Client: My target is the C-terminal ligand-binding domain of a TetR/AcrR family transcriptional regulator from Streptomyces.

Its sequence is: MDPAEIDTGSLRGDFHAMAVREDDCSMEQDTALMRSLVMAVHNSPELLQEFREWLIEPEMAEINKVLQRAVERGEIRADNPAIEYVLHMMLGAFVARNLIDGLPPTQEFLLSYVNAVVLPALGA

The starting design is a 68-residue minibinder: VEEALIRLLKDAAEANPVARELLEALARFAFRNGGSTRFSRMFHFAIKVVEHILKDEIRERRRRERRR

A model of the two together, with the target as the first chain:
Amino acid sequence: MDPAEIDTGSLRGDFHAMAVREDDCSMEQDTALMRSLVMAVHNSPELLQEFREWLIEPEMAEINKVLQRAVERGEIRADNPAIEYVLHMMLGAFVARNLIDGLPPTQEFLLSYVNAVVLPALGA
Amino acid sequence: VEEALIRLLKDAAEANPVARELLEALARFAFRNGGSTRFSRMFHFAIKVVEHILKDEIRERRRRERRR
Repeated sequence: MDPAEIDTGSLRGDFHAMAVREDDCSMEQDTALMRSLVMAVHNSPELLQEFREWLIEPEMAEINKVLQRAVERGEIRADNPAIEYVLHMMLGAFVARNLIDGLPPTQEFLLSYVNAVVLPALGA
Repeated sequence: VEEALIRLLKDAAEANPVARELLEALARFAFRNGGSTRFSRMFHFAIKVVEHILKDEIRERRRRERRR
């Protein structure tokens, strides 16, 4: 499922849809793949450039569409400093869950994180 | 098609356990997610990572193929 296709009419709804777009088994496999790719990128500026171009920039663009719609609806302030860190928060939680808790990310974990951290940071 | 490329790279990765593990993970990802735009981006980047890890071995295979 592509993030660009997420448009539920509210910021909360959009982030909730992002949190449940994959089942827990698929998320566990994605986390393992992502960890391997991050390790490879760490040692190579060439691979970092490719990682940013192929994965980060498209994800940032899709998240910015969600955030811009929320600003236009008045759900978040346009000058909220948390806006520029939403991808950092989401990707960070996804990757770090295993390191911090010894568990894979799940739909329940991501929903709790969105409600407890991401939405409050945006003033929603 | 993506699965065929993964199998070709597995032959090149025979002696490299890091590349082999990454290709196995990528094959499972491809089986589950074929056809989505997100899959296409992740797949292409993952293949570049494997090529980077195996660059000397792939370069040598291409050199031998040209001489044939």

How does it sit on the target?

Consultant: It has no placement that can be trusted, so its contacts are unknown. Every structure and outcome here is computed, a model's estimate of binding from the interface, with nothing measured.

Client: What does L22E/R38T do to the binder?

Consultant: Predicted affinity decreases. A leucine in the second helix becomes acidic, and an arginine in the third gives way to a small polar residue. Neither design docks convincingly, so no contact explains the drop.

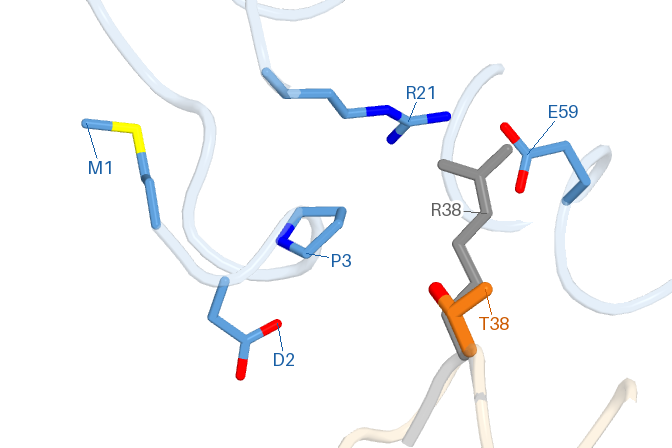
R38T near target M1, D2, P3, R21 and E59, with the old side chain gray, the new one orange and target residues blue, as in all the close-ups. Here and below, any dashes link polar atoms that lie close in one sampled model; the text goes by what most predictions agree on, which may be fewer bonds.

Client: What about R38A/K48E?

Consultant: Predicted binding is weaker than the start's. The third helix loses positive charge at both positions, which might suit this acidic target poorly, but without a reliable pose that is a guess.

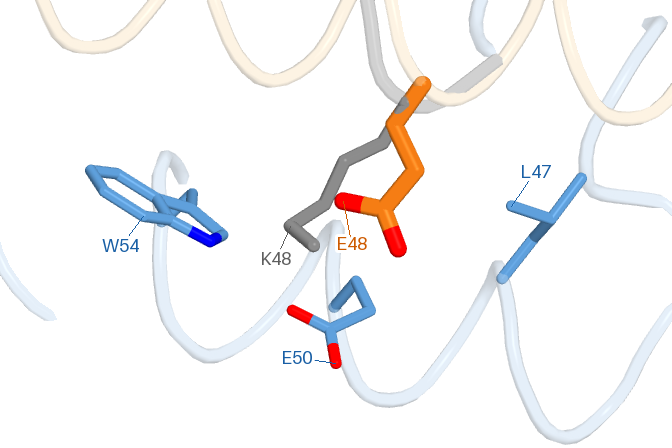
K48E with target L47, E50 and W54.

Client: And H52I?

Consultant: It lowers predicted affinity. A polar ring in the third helix becomes a branched hydrocarbon, and the binder still finds no definite place on the target.

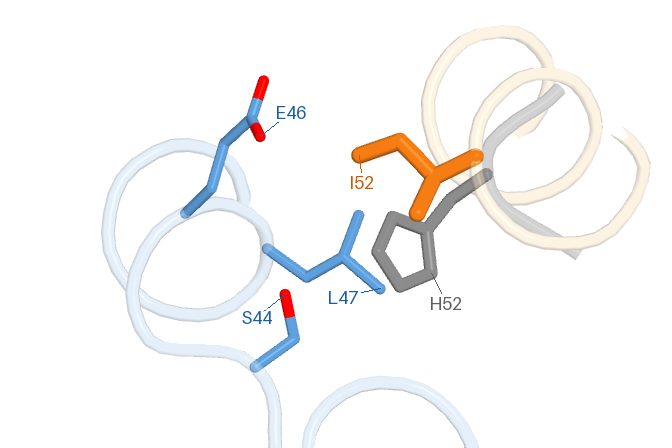
H52I beside target S44, E46 and L47.

Client: How does R38Y/F45E fare?

Consultant: This mutant is predicted to bind more weakly. The third helix trades arginine for an aromatic ring, and phenylalanine for an acid. Docking remains uncertain, and the effects cannot be separated.

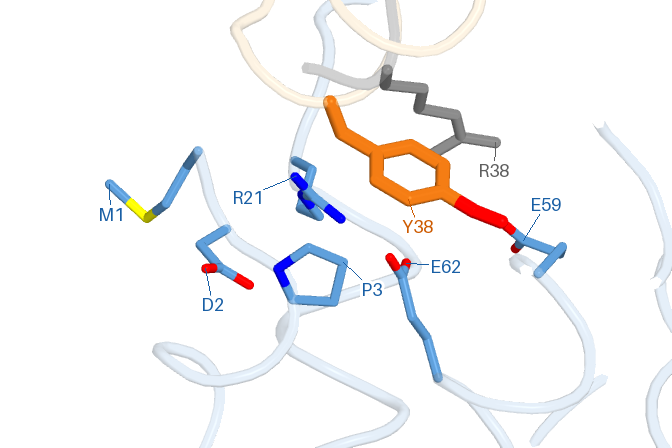
R38Y with target M1, D2, P3, R21, E59 and E62.

Client: What happens with R32H/T37Y/R41Y/A46E?

Consultant: Predicted affinity falls. Across the second and third helices, the binder gives up arginines and gains bulky rings and an acid. There is no dependable interface to show which matters.

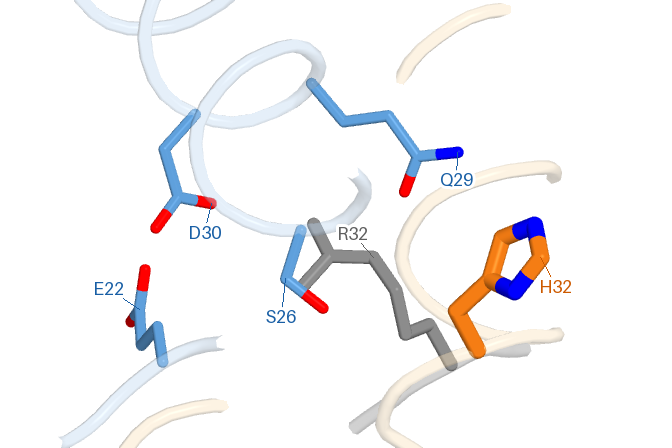
R32H near target E22, S26, Q29 and D30.

Client: And L22M/H52I?

Consultant: Predicted binding is weaker. A flexible methionine at 22 does not make up for the isoleucine at 52, and the placement stays unresolved. The start is still the best design so far.

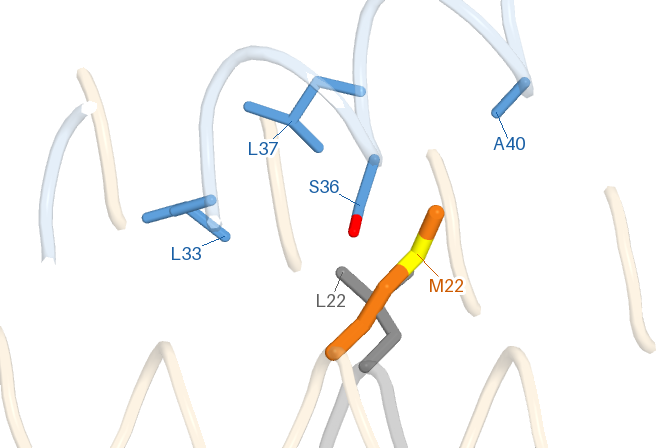
L22M with target L33, S36, L37 and A40.

Client: What does V18L/A46S do?

Consultant: Predicted affinity increases, and the binder now takes a credible pose. Its L18, in the second helix, makes no consistent contact, while S46, in the third, only grazes target L33 and L37. Such sparse contacts don't explain the gain, and neither substitution can claim it alone. Both are carried forward.

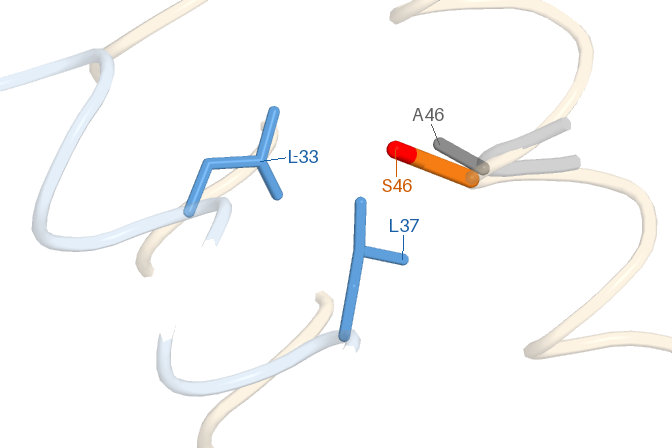
A46S beside target L33 and L37.

Client: What if A25N is added?

Consultant: Predicted binding is stronger. The alanine, in the second helix, only rests against target L33. Asparagine keeps that contact, reaches target A32, and hydrogen bonds to both the A32 backbone and target S36. A short amide that can pack and hydrogen bond seems well suited here, even though binder R32 loses its salt bridge to target E22. This becomes the best design so far.

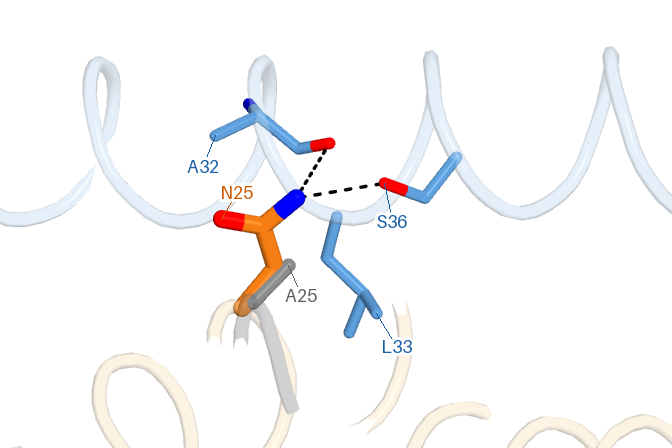
A25N with target A32, L33 and S36.

Client: How about L26F/F29L?

Consultant: Predicted affinity decreases sharply. Binder L26 and F29 both lie against target L33 from the second helix, and F29 also meets target D30. Swapping them leaves no reliable pose. The composition is unchanged, so the shape at each position probably matters.

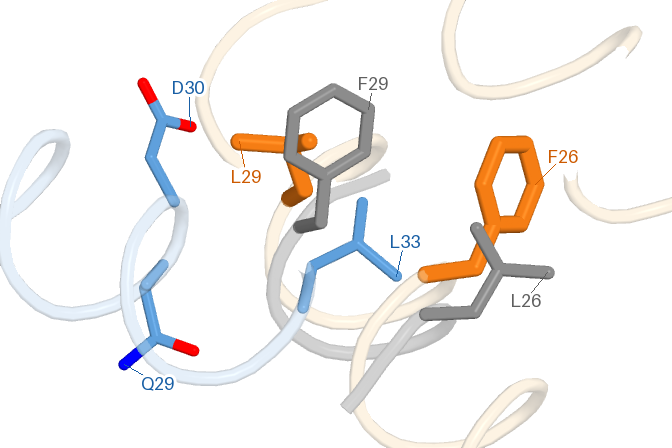
F29L and L26F with target Q29, D30 and L33.

Client: And H52R?

Consultant: Predicted affinity is essentially unchanged. Like histidine, arginine leans on target L47, and it adds a salt bridge to target E46. Elsewhere, binder T37 loses its backbone hydrogen bond to target D2, which may offset that. The substitution is left out of the next mutant.

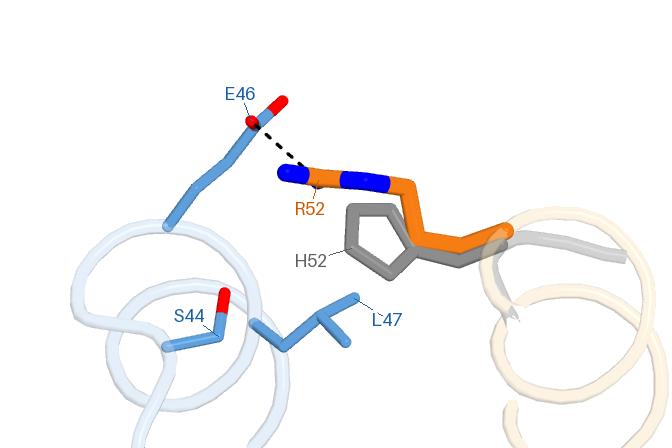
H52R beside target S44, E46 and L47.

Client: What does E21L do?

Consultant: It strengthens predicted binding and is kept. Both glutamate and leucine merely brush target S36 from the second helix, so the contacts give no reason. Removing an acid near an acidic target could help, as could leucine's liking for helices.

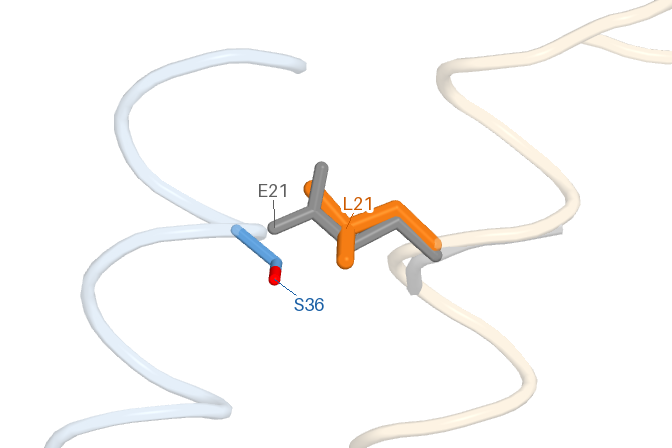
E21L next to target S36.

Client: And L26N?

Consultant: Predicted binding is far weaker. Leucine covers target L33, and with asparagine the binder no longer settles anywhere convincing. This is a lone substitution, so position 26 itself matters, probably because a polar amide is a poor partner for that leucine.

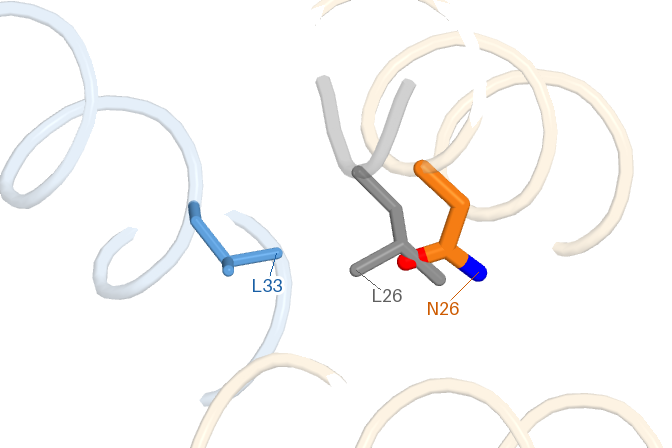
L26N next to target L33.

Client: What about V1S/F31R?

Consultant: Predicted affinity rises, making this the best design so far. Neither the binder's N-terminal residue nor position 31 in the second helix holds a lasting contact, before or after. Both become more polar, which may suit exposed positions, but the interface offers no explanation.

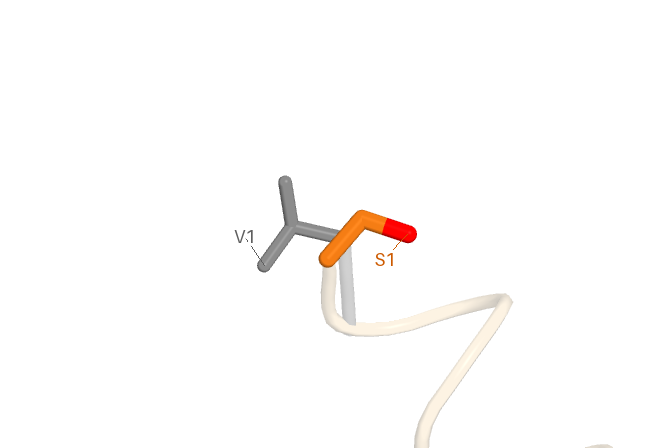
V1S, with no target residue close enough to be drawn.

Client: How does L18A/G35A/T37V/F45K fare?

Consultant: Predicted affinity drops steeply, and no trustworthy pose remains. In the best design so far, binder L18 now lies on target M39 and A40. Binder G35, in a loop, pairs backbone to backbone with target M1, and T37 hydrogen bonds to target D2. Binder F45, in the third helix, nestles among target L37, V41, E50, F51, W54 and L55. Putting lysine in that largely hydrophobic patch is a likely cause, though the other substitutions may share the blame.

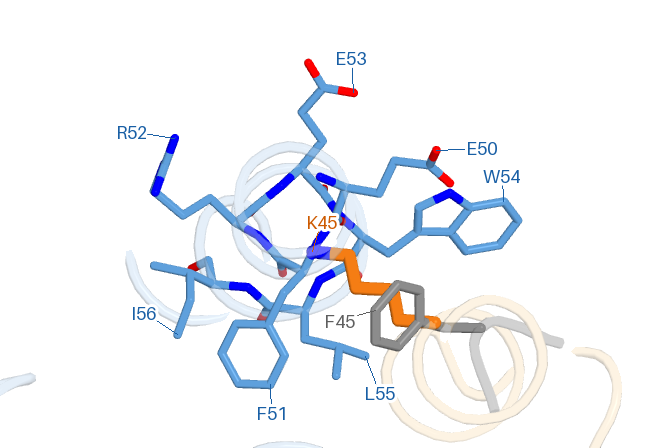
F45K with target E50, F51, R52, E53, W54, L55 and I56, the mutant laid onto the earlier design's pose.

Client: And M42K?

Consultant: The mutant is predicted to bind much more weakly. Methionine, in the third helix, fits against target L33, M34 and L55, whereas lysine keeps only L55. The binder shifts, with its F29 reaching target Q29 and its R32 losing target S26 and D30. This greasy patch seems unable to accommodate a charge.

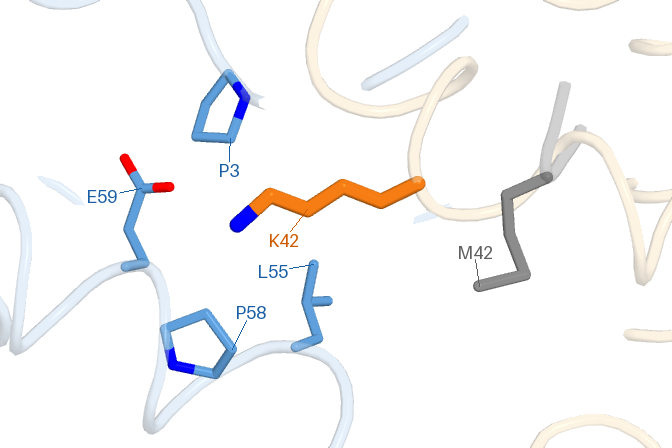
M42K with target P3, L55, P58 and E59, the old binder laid onto the new pose.

Client: What does L26M/R38G do?

Consultant: It causes a large decrease in predicted affinity. Methionine hardly reaches target L33, which leucine covers. Binder R38 forms salt bridges with target E59 and E62, despite lying against the like-charged target R21, and glycine retains none of this. Binder G35 and T37 also lose their hydrogen bonds to target M1 and D2, although M42 gains target D30 and L37. Either substitution could be responsible, and glycine may also loosen the helix.

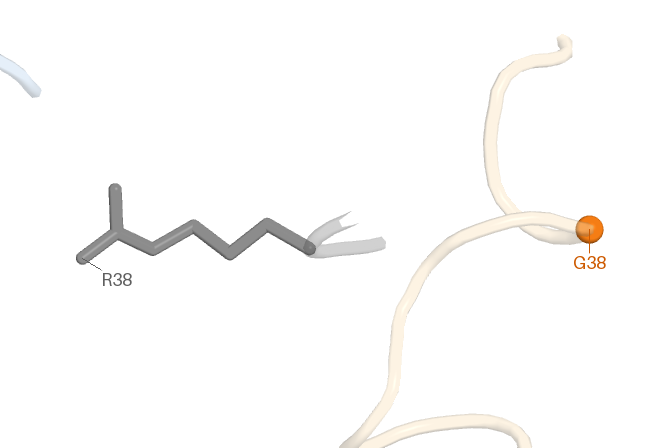
R38G, the old binder laid onto the new pose, with no target residue close enough to be drawn.

Client: And L22V/R32Y?

Consultant: Predicted binding is stronger, and both are carried forward. Valine keeps leucine's contact with target S36 but not with target L37. Tyrosine gives up arginine's hydrogen bonds to target S26 and salt bridge to target D30, and lies against target C25 and Q29 instead. Binder F29 and R38 now engage D30, with R38 leaving target E62 and the like-charged R21. Binder V49 loses target V41. Better-placed charge and aromatic packing may explain the gain, but the credit belongs to the pair.

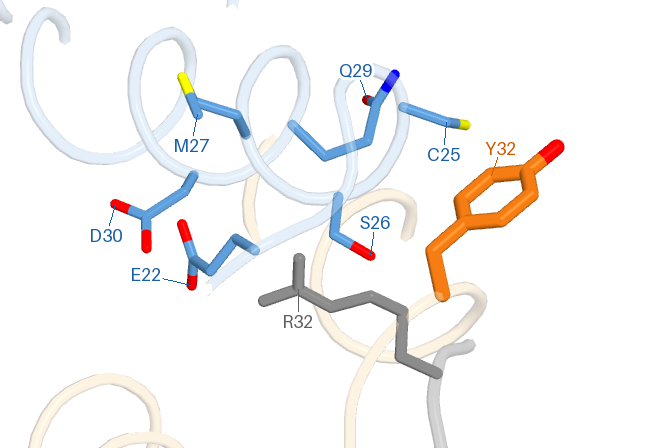
R32Y with target E22, C25, S26, M27, Q29 and D30.

Client: What about A15D/T37A/H52R/L54I?

Consultant: Predicted affinity increases, and all are kept. Binder positions 15, in a loop, and 54, in the third helix, have no regular target partner either way. A37 keeps the backbone hydrogen bond to target D2 but loses the one from threonine's side chain. R52 again bridges to target E46 while resting on L47. Binder M42 gains target L37, and V49 loses target L47. H52R alone made no real difference in an earlier design, so the gain cannot be assigned to its salt bridge.

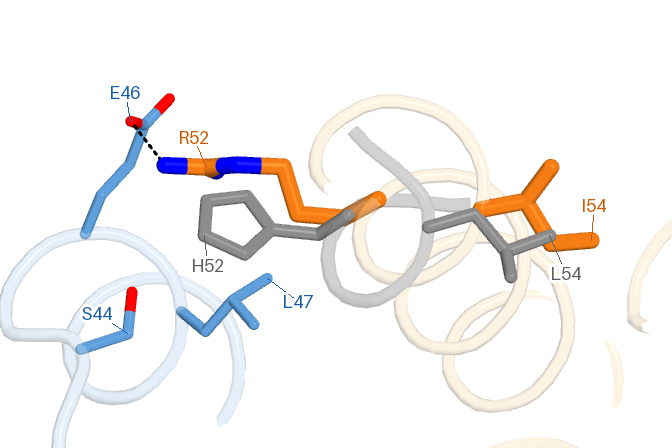
H52R and L54I with target S44, E46 and L47.

Client: Which design is best overall?

Consultant: That last mutant, which has a well-defined modelled interface and far stronger predicted binding than the start. It carries V1S/A15D/V18L/E21L/L22V/A25N/F31R/R32Y/T37A/A46S/H52R/L54I.

Its sequence is: SEEALIRLLKDAAEDNPLARLVLENLARFARYNGGSARFSRMFHFSIKVVERIIKDEIRERRRRERRR

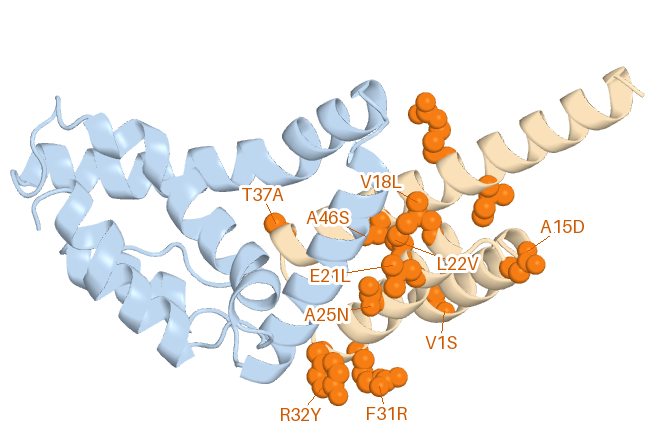
The whole final complex, with the target pale blue, the binder pale orange and side chains that differ from the start as orange spheres.

Client: So what does this target want from a binder?

Consultant: The predictions favor a hydrophobic center supplied by the binder's second and third helices. Leucine at 26 and phenylalanine at 29 cover target L33, methionine at 42 meets target L33, M34, L37 and L55, and phenylalanine at 45 fills the patch around target F51 and W54. The evidence is most direct for 26 and 42, where single substitutions are very costly. Binder L18, L21 and V22 extend the packing across target S36, M39 and A40, and Y32 lies on target C25 and Q29.

Around that center, the predictions favor asparagine at 25, hydrogen bonding to target A32 and S36, and a backbone at 35 and 37 that pairs with the target's N-terminus. Basic residues face the target's acids: binder R38 meets D30 and E59, K48 meets E50, and R52 meets E46, though none is shown to help on its own.

They argue against a polar residue at 26, a charge at 42 and probably at 45, and swapping the side chains at 26 and 29. Every mutant that replaces R38 also has weaker predicted binding, although each carries another substitution too.